Side-chain substitutions in a nanobody against a Clp protease ATP-binding subunit

The target is the ATP-binding subunit of an ATP-dependent Clp protease from Gammaproteobacteria. Its sequence here may cover just one domain: MKTVLIIKGLRQKYEAHHDVRYTNKAIQAAVDLSVKYITDRHLPDKAIDVIDEAGAKTRLIAPSKRKKTINVSDIESVVAKIARIPEKNGF

The site is mostly helical. It includes the target's Lys13, Tyr14 and His17, an acidic stretch of Asp45, Asp49, Asp52 and Glu53, and Ile48, Ala56, Lys57, Lys81 and Ile82. The target's Leu60 and Ile61 add a hydrophobic loop surface.

The starting nanobody is: QVQLQESGGGLVQAGGSLRLSCAVSGITVNQYNMIWYRQAPGKQRELVAIIYSYGDTLYADSAKGRFTISRDNTKNTVYLQMDNLKPEDTAVYYCNARRRLVSYWGQGTQVTVSS

Here is the predicted structure of the unmutated complex.
């Protein structure tokens, strides 16, 4: 199964839902970084969670200042936040 | 079956405080972005505060410095502490849970601030 292809199929839904665009590199980073750093969840779900949270992050920012494009640095920020959620032992 | 139950609303004098609670069952609050909205009669519903699943918070300008959102993961409950209340804070306050494309709402709790 090719997780990147599944995520590409959902990309338009999340772009419409959050009113943003994702770069191709951001989509790939969501897959790669969630595999590397989010160990308590499985693909495709953990990549979807990263994409969703990256898009959601701007909701309260004034519309004129809202970021329209989600890039790799945005994905990195969200993965860092999610990976710091307390986990039980068992890395 | 997901349920969000708000409580803690009521009538309070201007300058007073209230603590709203949103007791949640069927989902785990720390996996969702948890949001307080409010809607006054004749106005659009407005976002007041959010606590993201990863713990960060953000406040509408009208709430900054007076309201504090928090959660207790062991009680699966989200709170809105409201201090220095003003008549313009009078509204029905709603708890909302969002993750991915899913959204759950409570029934709301009335807050009335008299002068």
């Amino acid at each position: 199964m090719k997780t990147v292809l599944i995520i590409k199929g959902l990309r338009q839904k999340y772009e419409a839902h959050h009113d943003v665009r994702y770069t191709n590199k951001a989509i790939q980073a969501a897959v790669d970084l969630s595999v590397k750093y989010i160990t308590d969840r499985h693909l495709p779900d953990k990549a979807i969670d990263v994409i969703d949270e990256a898009g959601a992050k701007t909701r309260l920012i004034a519309p004129s200042k809202r970021k329209k494009t989600i890039n790799v640095s945005d994905i990195e920020s969200v993965v860092a936040k999610i990976a710091r959620i307390p986990e039980k032992n068992g890395f | 079956q997901v349920q969000l139950q708000e409580s803690g609303g009521g009538l309070v004098q201007a300058g007073g405080s209230l603590r709203l609670s949103c007791a949640v069952s069927g989902i785990t609050v720390n996996q969702y972005n948890m949001i307080w909205y409010r809607q006054a009669p004749g106005k659009q519903r407005e976002l007041v505060a959010i606590i993201y699943s990863y713990g960060d918070t953000l406040y509408a300008d009208s709430a900054k410095g007076r309201f504090t959102i928090s959660r207790d993961n062991t009680k699966n409950t989200v709170y809105l502490q409201m201090d220095n209340l003003k008549p313009e804070d009078t509204a029905v306050y709603y708890c909302n849970a969002r993750r991915r494309l899913v959204s759950y709402w409570g029934q709301g709790t009335q807050v009335t601030v008299s002068s």

Numbering runs sequentially along each chain and follows no antibody scheme. All the structures and outcomes described here are computed predictions, with no experimental measurement behind them.

1. Y52F, Y54H and Y59L in CDR2 come together with R99Y in CDR3, and the variant scores far below the starting design. Originally, the binder's Tyr52 rests on target Lys57, Tyr54 lies against target Glu53, Lys81 and Ile85, and Arg99 forms a salt bridge with target Asp49. Tyr59 has no consistent contact. Afterward, the nanobody cannot be placed reliably. Losing the charge pair or the Tyr54 packing could be responsible, but this variant cannot separate the effects.

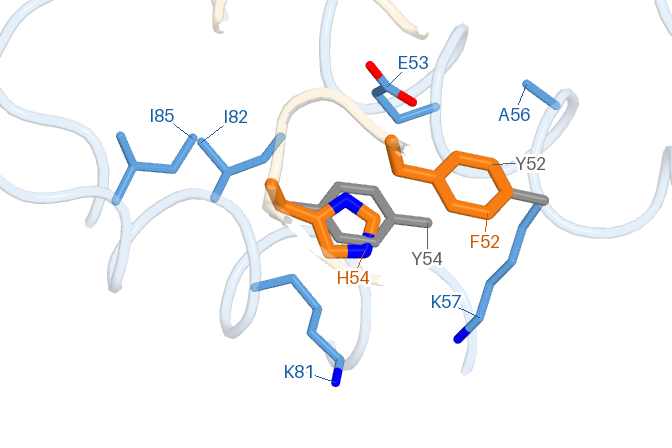
Y54H and Y52F overlaid on the earlier pose, with old side chains in gray, new ones in orange and target residues, including Glu53, Lys57 and Lys81, in blue. Dashes in these pictures mark polar contacts in a single prediction; the text follows the consensus of the predictions, so the two can differ.

2. With R98K in CDR3, predicted affinity is higher than for the starting design. Arg98 has no regular partner on the target, while Lys98 sits near the target's Arg59. Neighboring positive charges would normally be unfavorable, so the contacts do not explain the gain. This becomes the best design so far, and Lys98 carries forward.

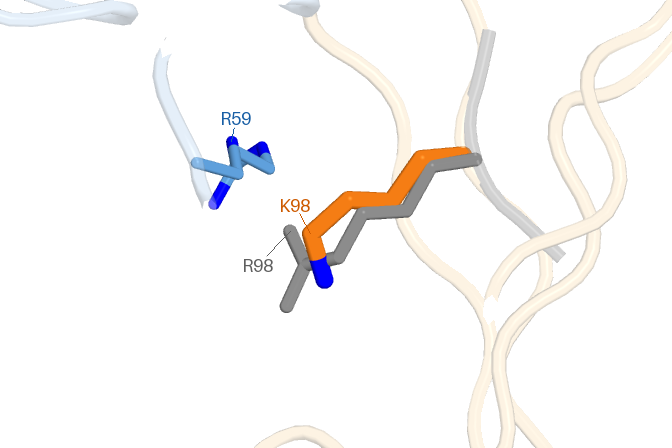
R98K beside the target's Arg59.

3. R100F, also in CDR3, scores far below the best design so far. Arg100 forms salt bridges with target Asp45 and Asp49 and lies against Tyr14, Asp45, Ile48 and Asp52. It also hydrogen-bonds to the backbone of Asp45, while its own backbone bonds to target His17 and Asp52. Phenylalanine leaves no dependable binding pose, probably because a neutral ring cannot satisfy this cluster of carboxylates.

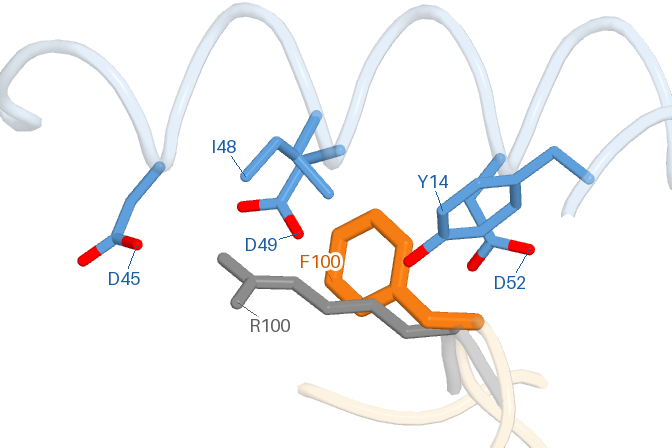
R100F overlaid on the earlier pose, among target Tyr14, Asp45, Ile48, Asp49 and Asp52.

4. Y52Q in CDR2 gives a much lower predicted affinity. In the best design so far, Tyr52 only grazes the target's Glu53 and Lys57, yet with glutamine the model finds no convincing arrangement of the complex. Such light contacts hardly account for the drop, although a rigid ring may help shape CDR2 in a way a flexible amide cannot.

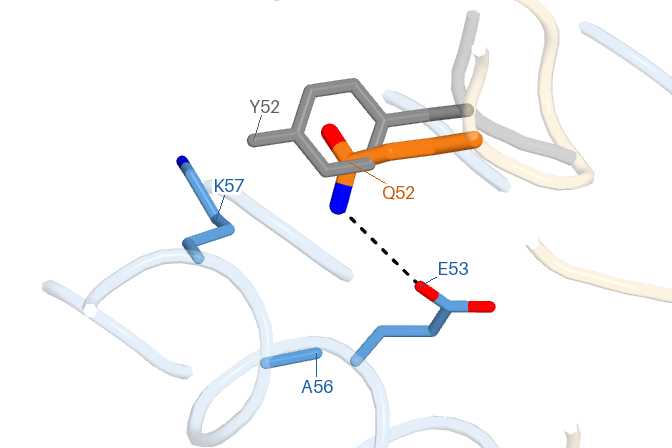
Y52Q near target Glu53, Ala56 and Lys57.

5. The CDR1 substitution N33H scores far below the best design so far. Asn33 donates a hydrogen bond to the target's Glu53, and with histidine the nanobody's placement becomes uncertain. Histidine can also donate hydrogen bonds, so the likely problem is the fit of its stiff, bulkier ring.

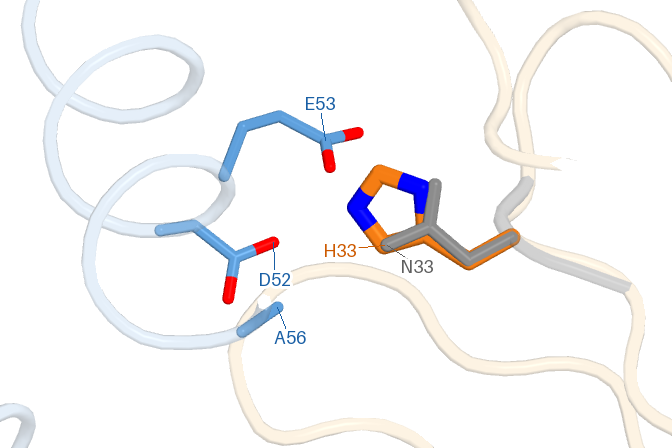
N33H overlaid on the earlier pose, with target Asp52, Glu53 and Ala56.

6. Y59F in CDR2 leaves predicted affinity essentially unchanged. Neither ring makes a lasting contact with the target, which suggests that the tyrosine hydroxyl has little to do at this interface. The substitution is not kept.

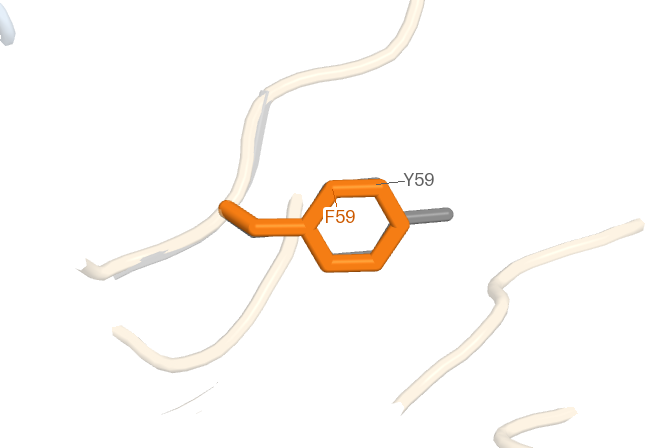
Y59F, with no target residue close enough to be drawn.

7. For D56L in CDR2, predicted affinity is much lower. Asp56 lies against the target's Lys81 and forms a salt bridge with it, whereas the leucine variant has no well-defined pose. Leucine branches like aspartate but carries no charge, so the missing ion pair is a plausible cause.

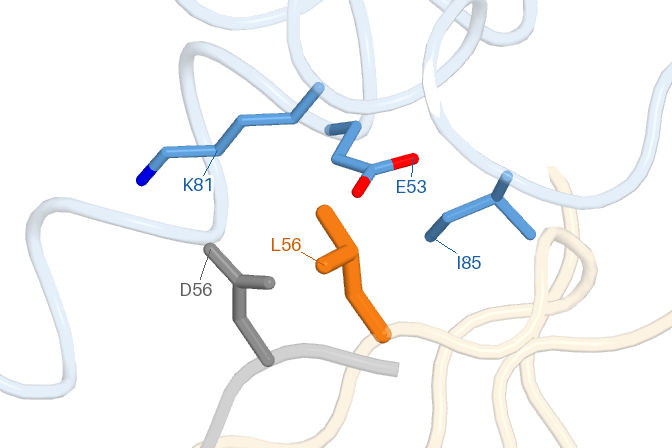
D56L with target Glu53, Lys81 and Ile85.

8. Y52F, now on its own, scores about level with the best design so far. Where tyrosine brushes target Glu53 and Lys57, phenylalanine settles against Lys57 and Leu60. Read alongside Y52Q, this suggests that the aromatic ring matters at this CDR2 position and the hydroxyl is dispensable. Tyr52 stays.

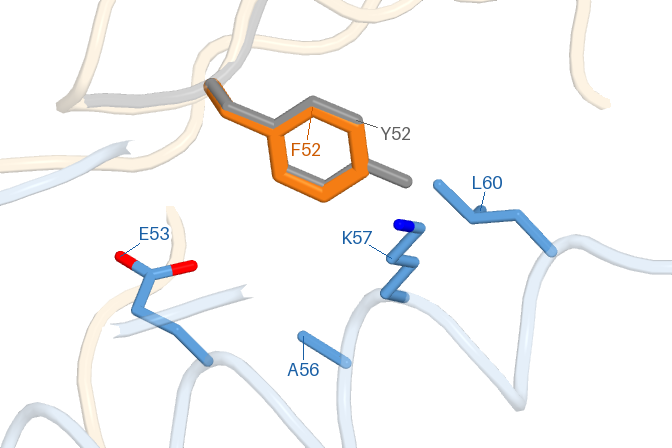
Y52F beside target Glu53, Ala56, Lys57 and Leu60.

9. R100L in CDR3 makes predicted affinity far lower. Arginine's network around target Asp45, Asp49 and Asp52 gives way to a complex that cannot be modelled with confidence. Since aliphatic and aromatic replacements fare alike, hydrophobic bulk appears insufficient here without arginine's charge and hydrogen-bond donors.

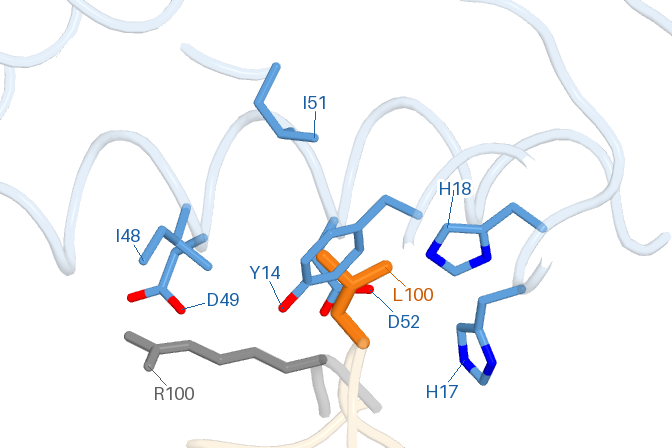
R100L overlaid on the earlier pose, with target residues including Tyr14, His17, Ile48, Asp49 and Asp52.

10. N33R in CDR1 scores above the best design so far. Asparagine's hydrogen bond to target Glu53 is replaced by salt bridges to Asp52 and Glu53, along with packing against Glu53 and Ala56. A long, flexible cation seems to suit this acidic surface in a way histidine does not. The gain comes even though the binder's Arg99 now approaches the like-charged target Arg41. Arg33 carries forward with Lys98.

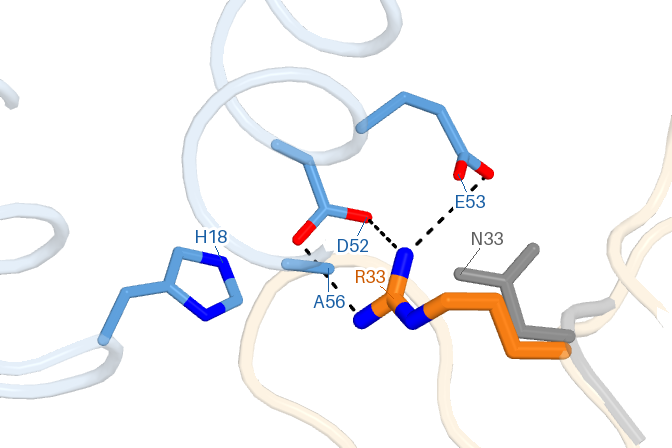
N33R with target His18, Asp52, Glu53 and Ala56.

11. With L58G in CDR2, predicted affinity stays about the same. Leu58 rests on the target's Leu60, which glycine scarcely reaches. However, the binder's Ile50, which has no consistent contact in the best design so far, now meets Leu60 and may compensate. The variant is not adopted.

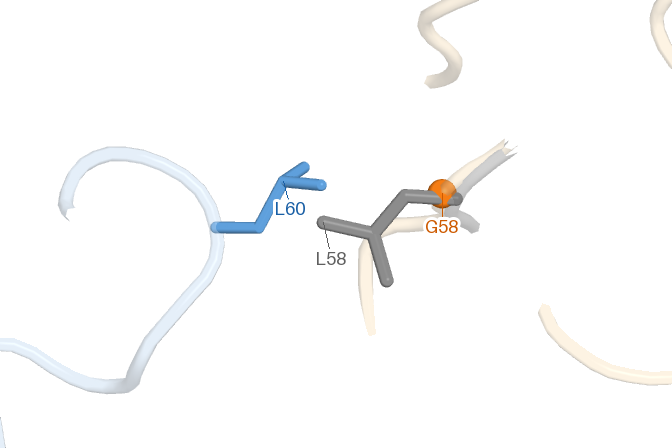
L58G next to the target's Leu60.

12. I50V in CDR2 scores on a par with the best design so far. With Leu58 in place, neither isoleucine nor the shorter valine holds a contact with the target, so there is apparently little to lose by trimming it. The design keeps Ile50 at this step.

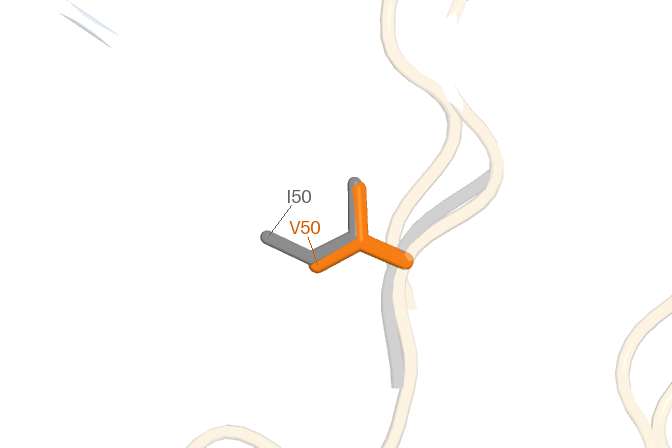
I50V, with no target residue within drawing range.

13. Y54H alone, in CDR2, gives a far lower predicted affinity. Tyr54 lies against target Glu53 and Lys81. Histidine keeps Lys81 and reaches Ile82, but loses Glu53. The smaller, more polar ring probably covers this surface less well. This substitution may also account for some of the drop in variant 1.

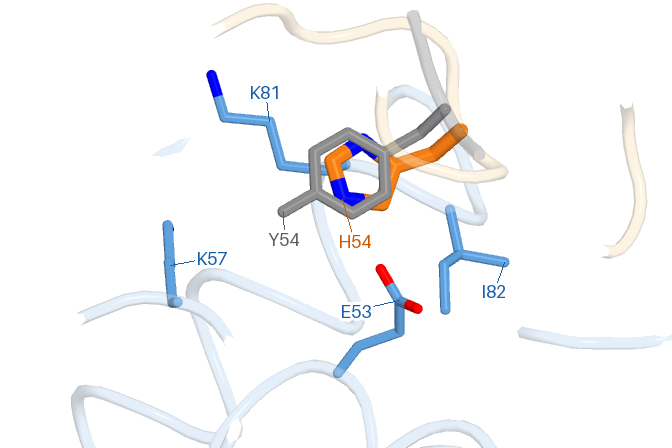
Y54H among target Glu53, Lys57, Lys81 and Ile82.

14. R33N in CDR1, I50V and L58G in CDR2, and L101F in CDR3 together score above the best design so far. The pose shifts. Asn33 gives up arginine's salt bridges and packing and returns to hydrogen-bonding with target Glu53. Val50 gains a contact with target Ile61, while Gly58 only skims Ile61 and loses leucine's hold on target Leu60, which the binder's Ile35 now meets. Phe101 lies against target Lys13, Tyr14 and His17, as leucine does before it. The binder's Arg99 no longer sits near target Arg41, and Arg100 trades packing on target Asp45 for a hydrogen bond to its backbone. The larger ring, the rearranged loop contacts or reduced repulsion could each help, but no single substitution can be credited. All four carry forward.

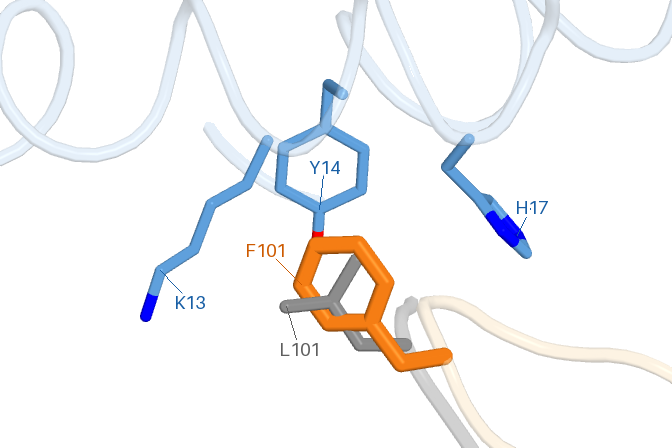
L101F against target Lys13, Tyr14 and His17.

15. D56Y in CDR2 scores below this new best design so far. Tyrosine still touches the target's Lys81 but cannot reproduce aspartate's salt bridge. A new contact between the binder's Tyr52 and target Ile61 seems too little to make up for it, and Asp56 stays.

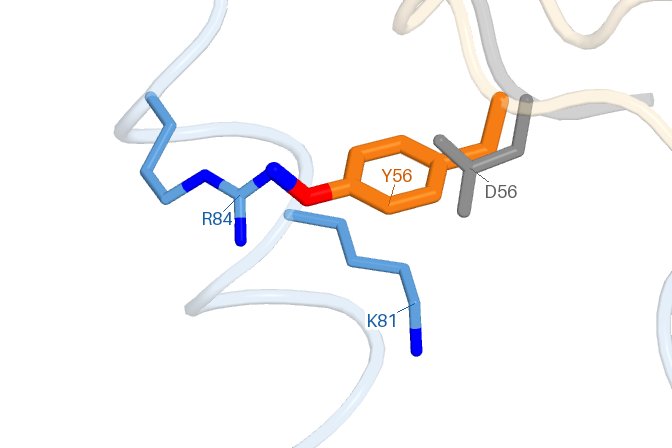
D56Y near target Lys81 and Arg84.

16. When D56L is repeated in this background, predicted affinity is lower, though the drop is less severe than in variant 7. Leucine keeps the packing against target Lys81 without the salt bridge, and the binder's Ile35 loses contact with target Leu60. Both neutral replacements point to the negative charge as the useful feature of Asp56.

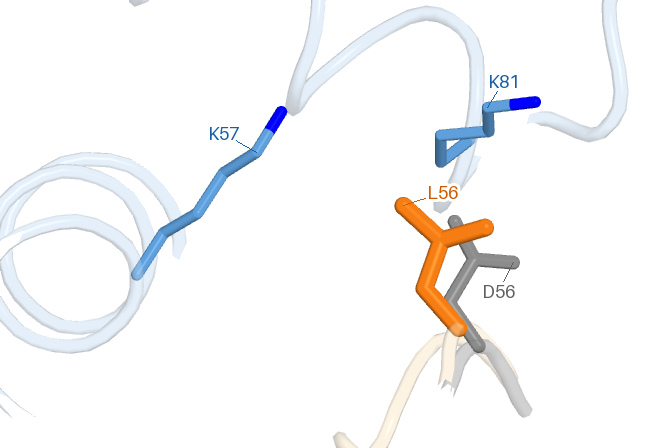
D56L near target Lys57 and Lys81.

The best design overall is variant 14, which differs from the start by I50V, L58G, R98K and L101F. Its predicted affinity is far higher than the starting design's, and its interface is modelled with confidence. Its sequence is: QVQLQESGGGLVQAGGSLRLSCAVSGITVNQYNMIWYRQAPGKQRELVAVIYSYGDTGYADSAKGRFTISRDNTKNTVYLQMDNLKPEDTAVYYCNAKRRFVSYWGQGTQVTVSS

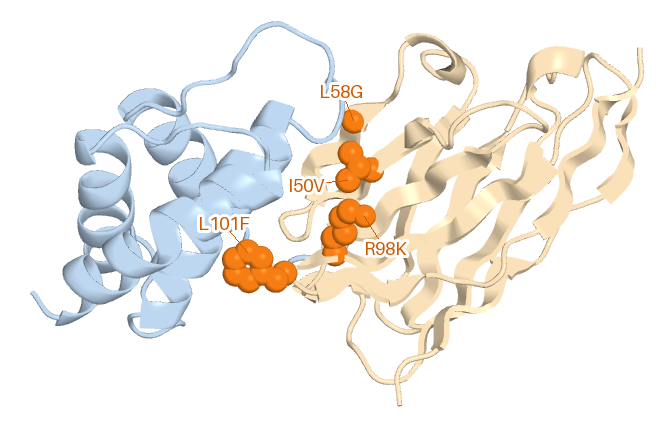
The whole final complex, with the target in pale blue, the binder in pale orange and the side chains that differ from the start as orange spheres.

Against this target, the predictions favor matched charges supported by aromatic and hydrophobic packing. In the binder's CDR3, they favor arginine at position 100, facing target Asp45 and Asp49. Arg99 also pairs with Asp49, although it is never changed alone. Lysine is preferred to arginine at 98 and rests on target Leu60 in the final model. Position 101 covers target Lys13, Tyr14 and His17 with a hydrophobic side chain, phenylalanine in the best design.

In CDR1, position 33 suits a donor for target Glu53, either asparagine or arginine, with arginine ahead when that is the only change. CDR2 offers Glu53 a hydrogen bond from Ser53, and does best with an aromatic ring at 52, tyrosine at 54, and aspartate at 56 opposite target Lys81. Packing on the target's Leu60 and Ile61 looks more adaptable: smaller residues are tolerated at binder positions 50 and 58, and the binder's Ile35, framework Leu47 and Val50 cover that loop in the final design.

The predictions argue against hydrophobic replacements for the binder's Arg100 or Asp56, histidine at 33 or 54, and glutamine at 52.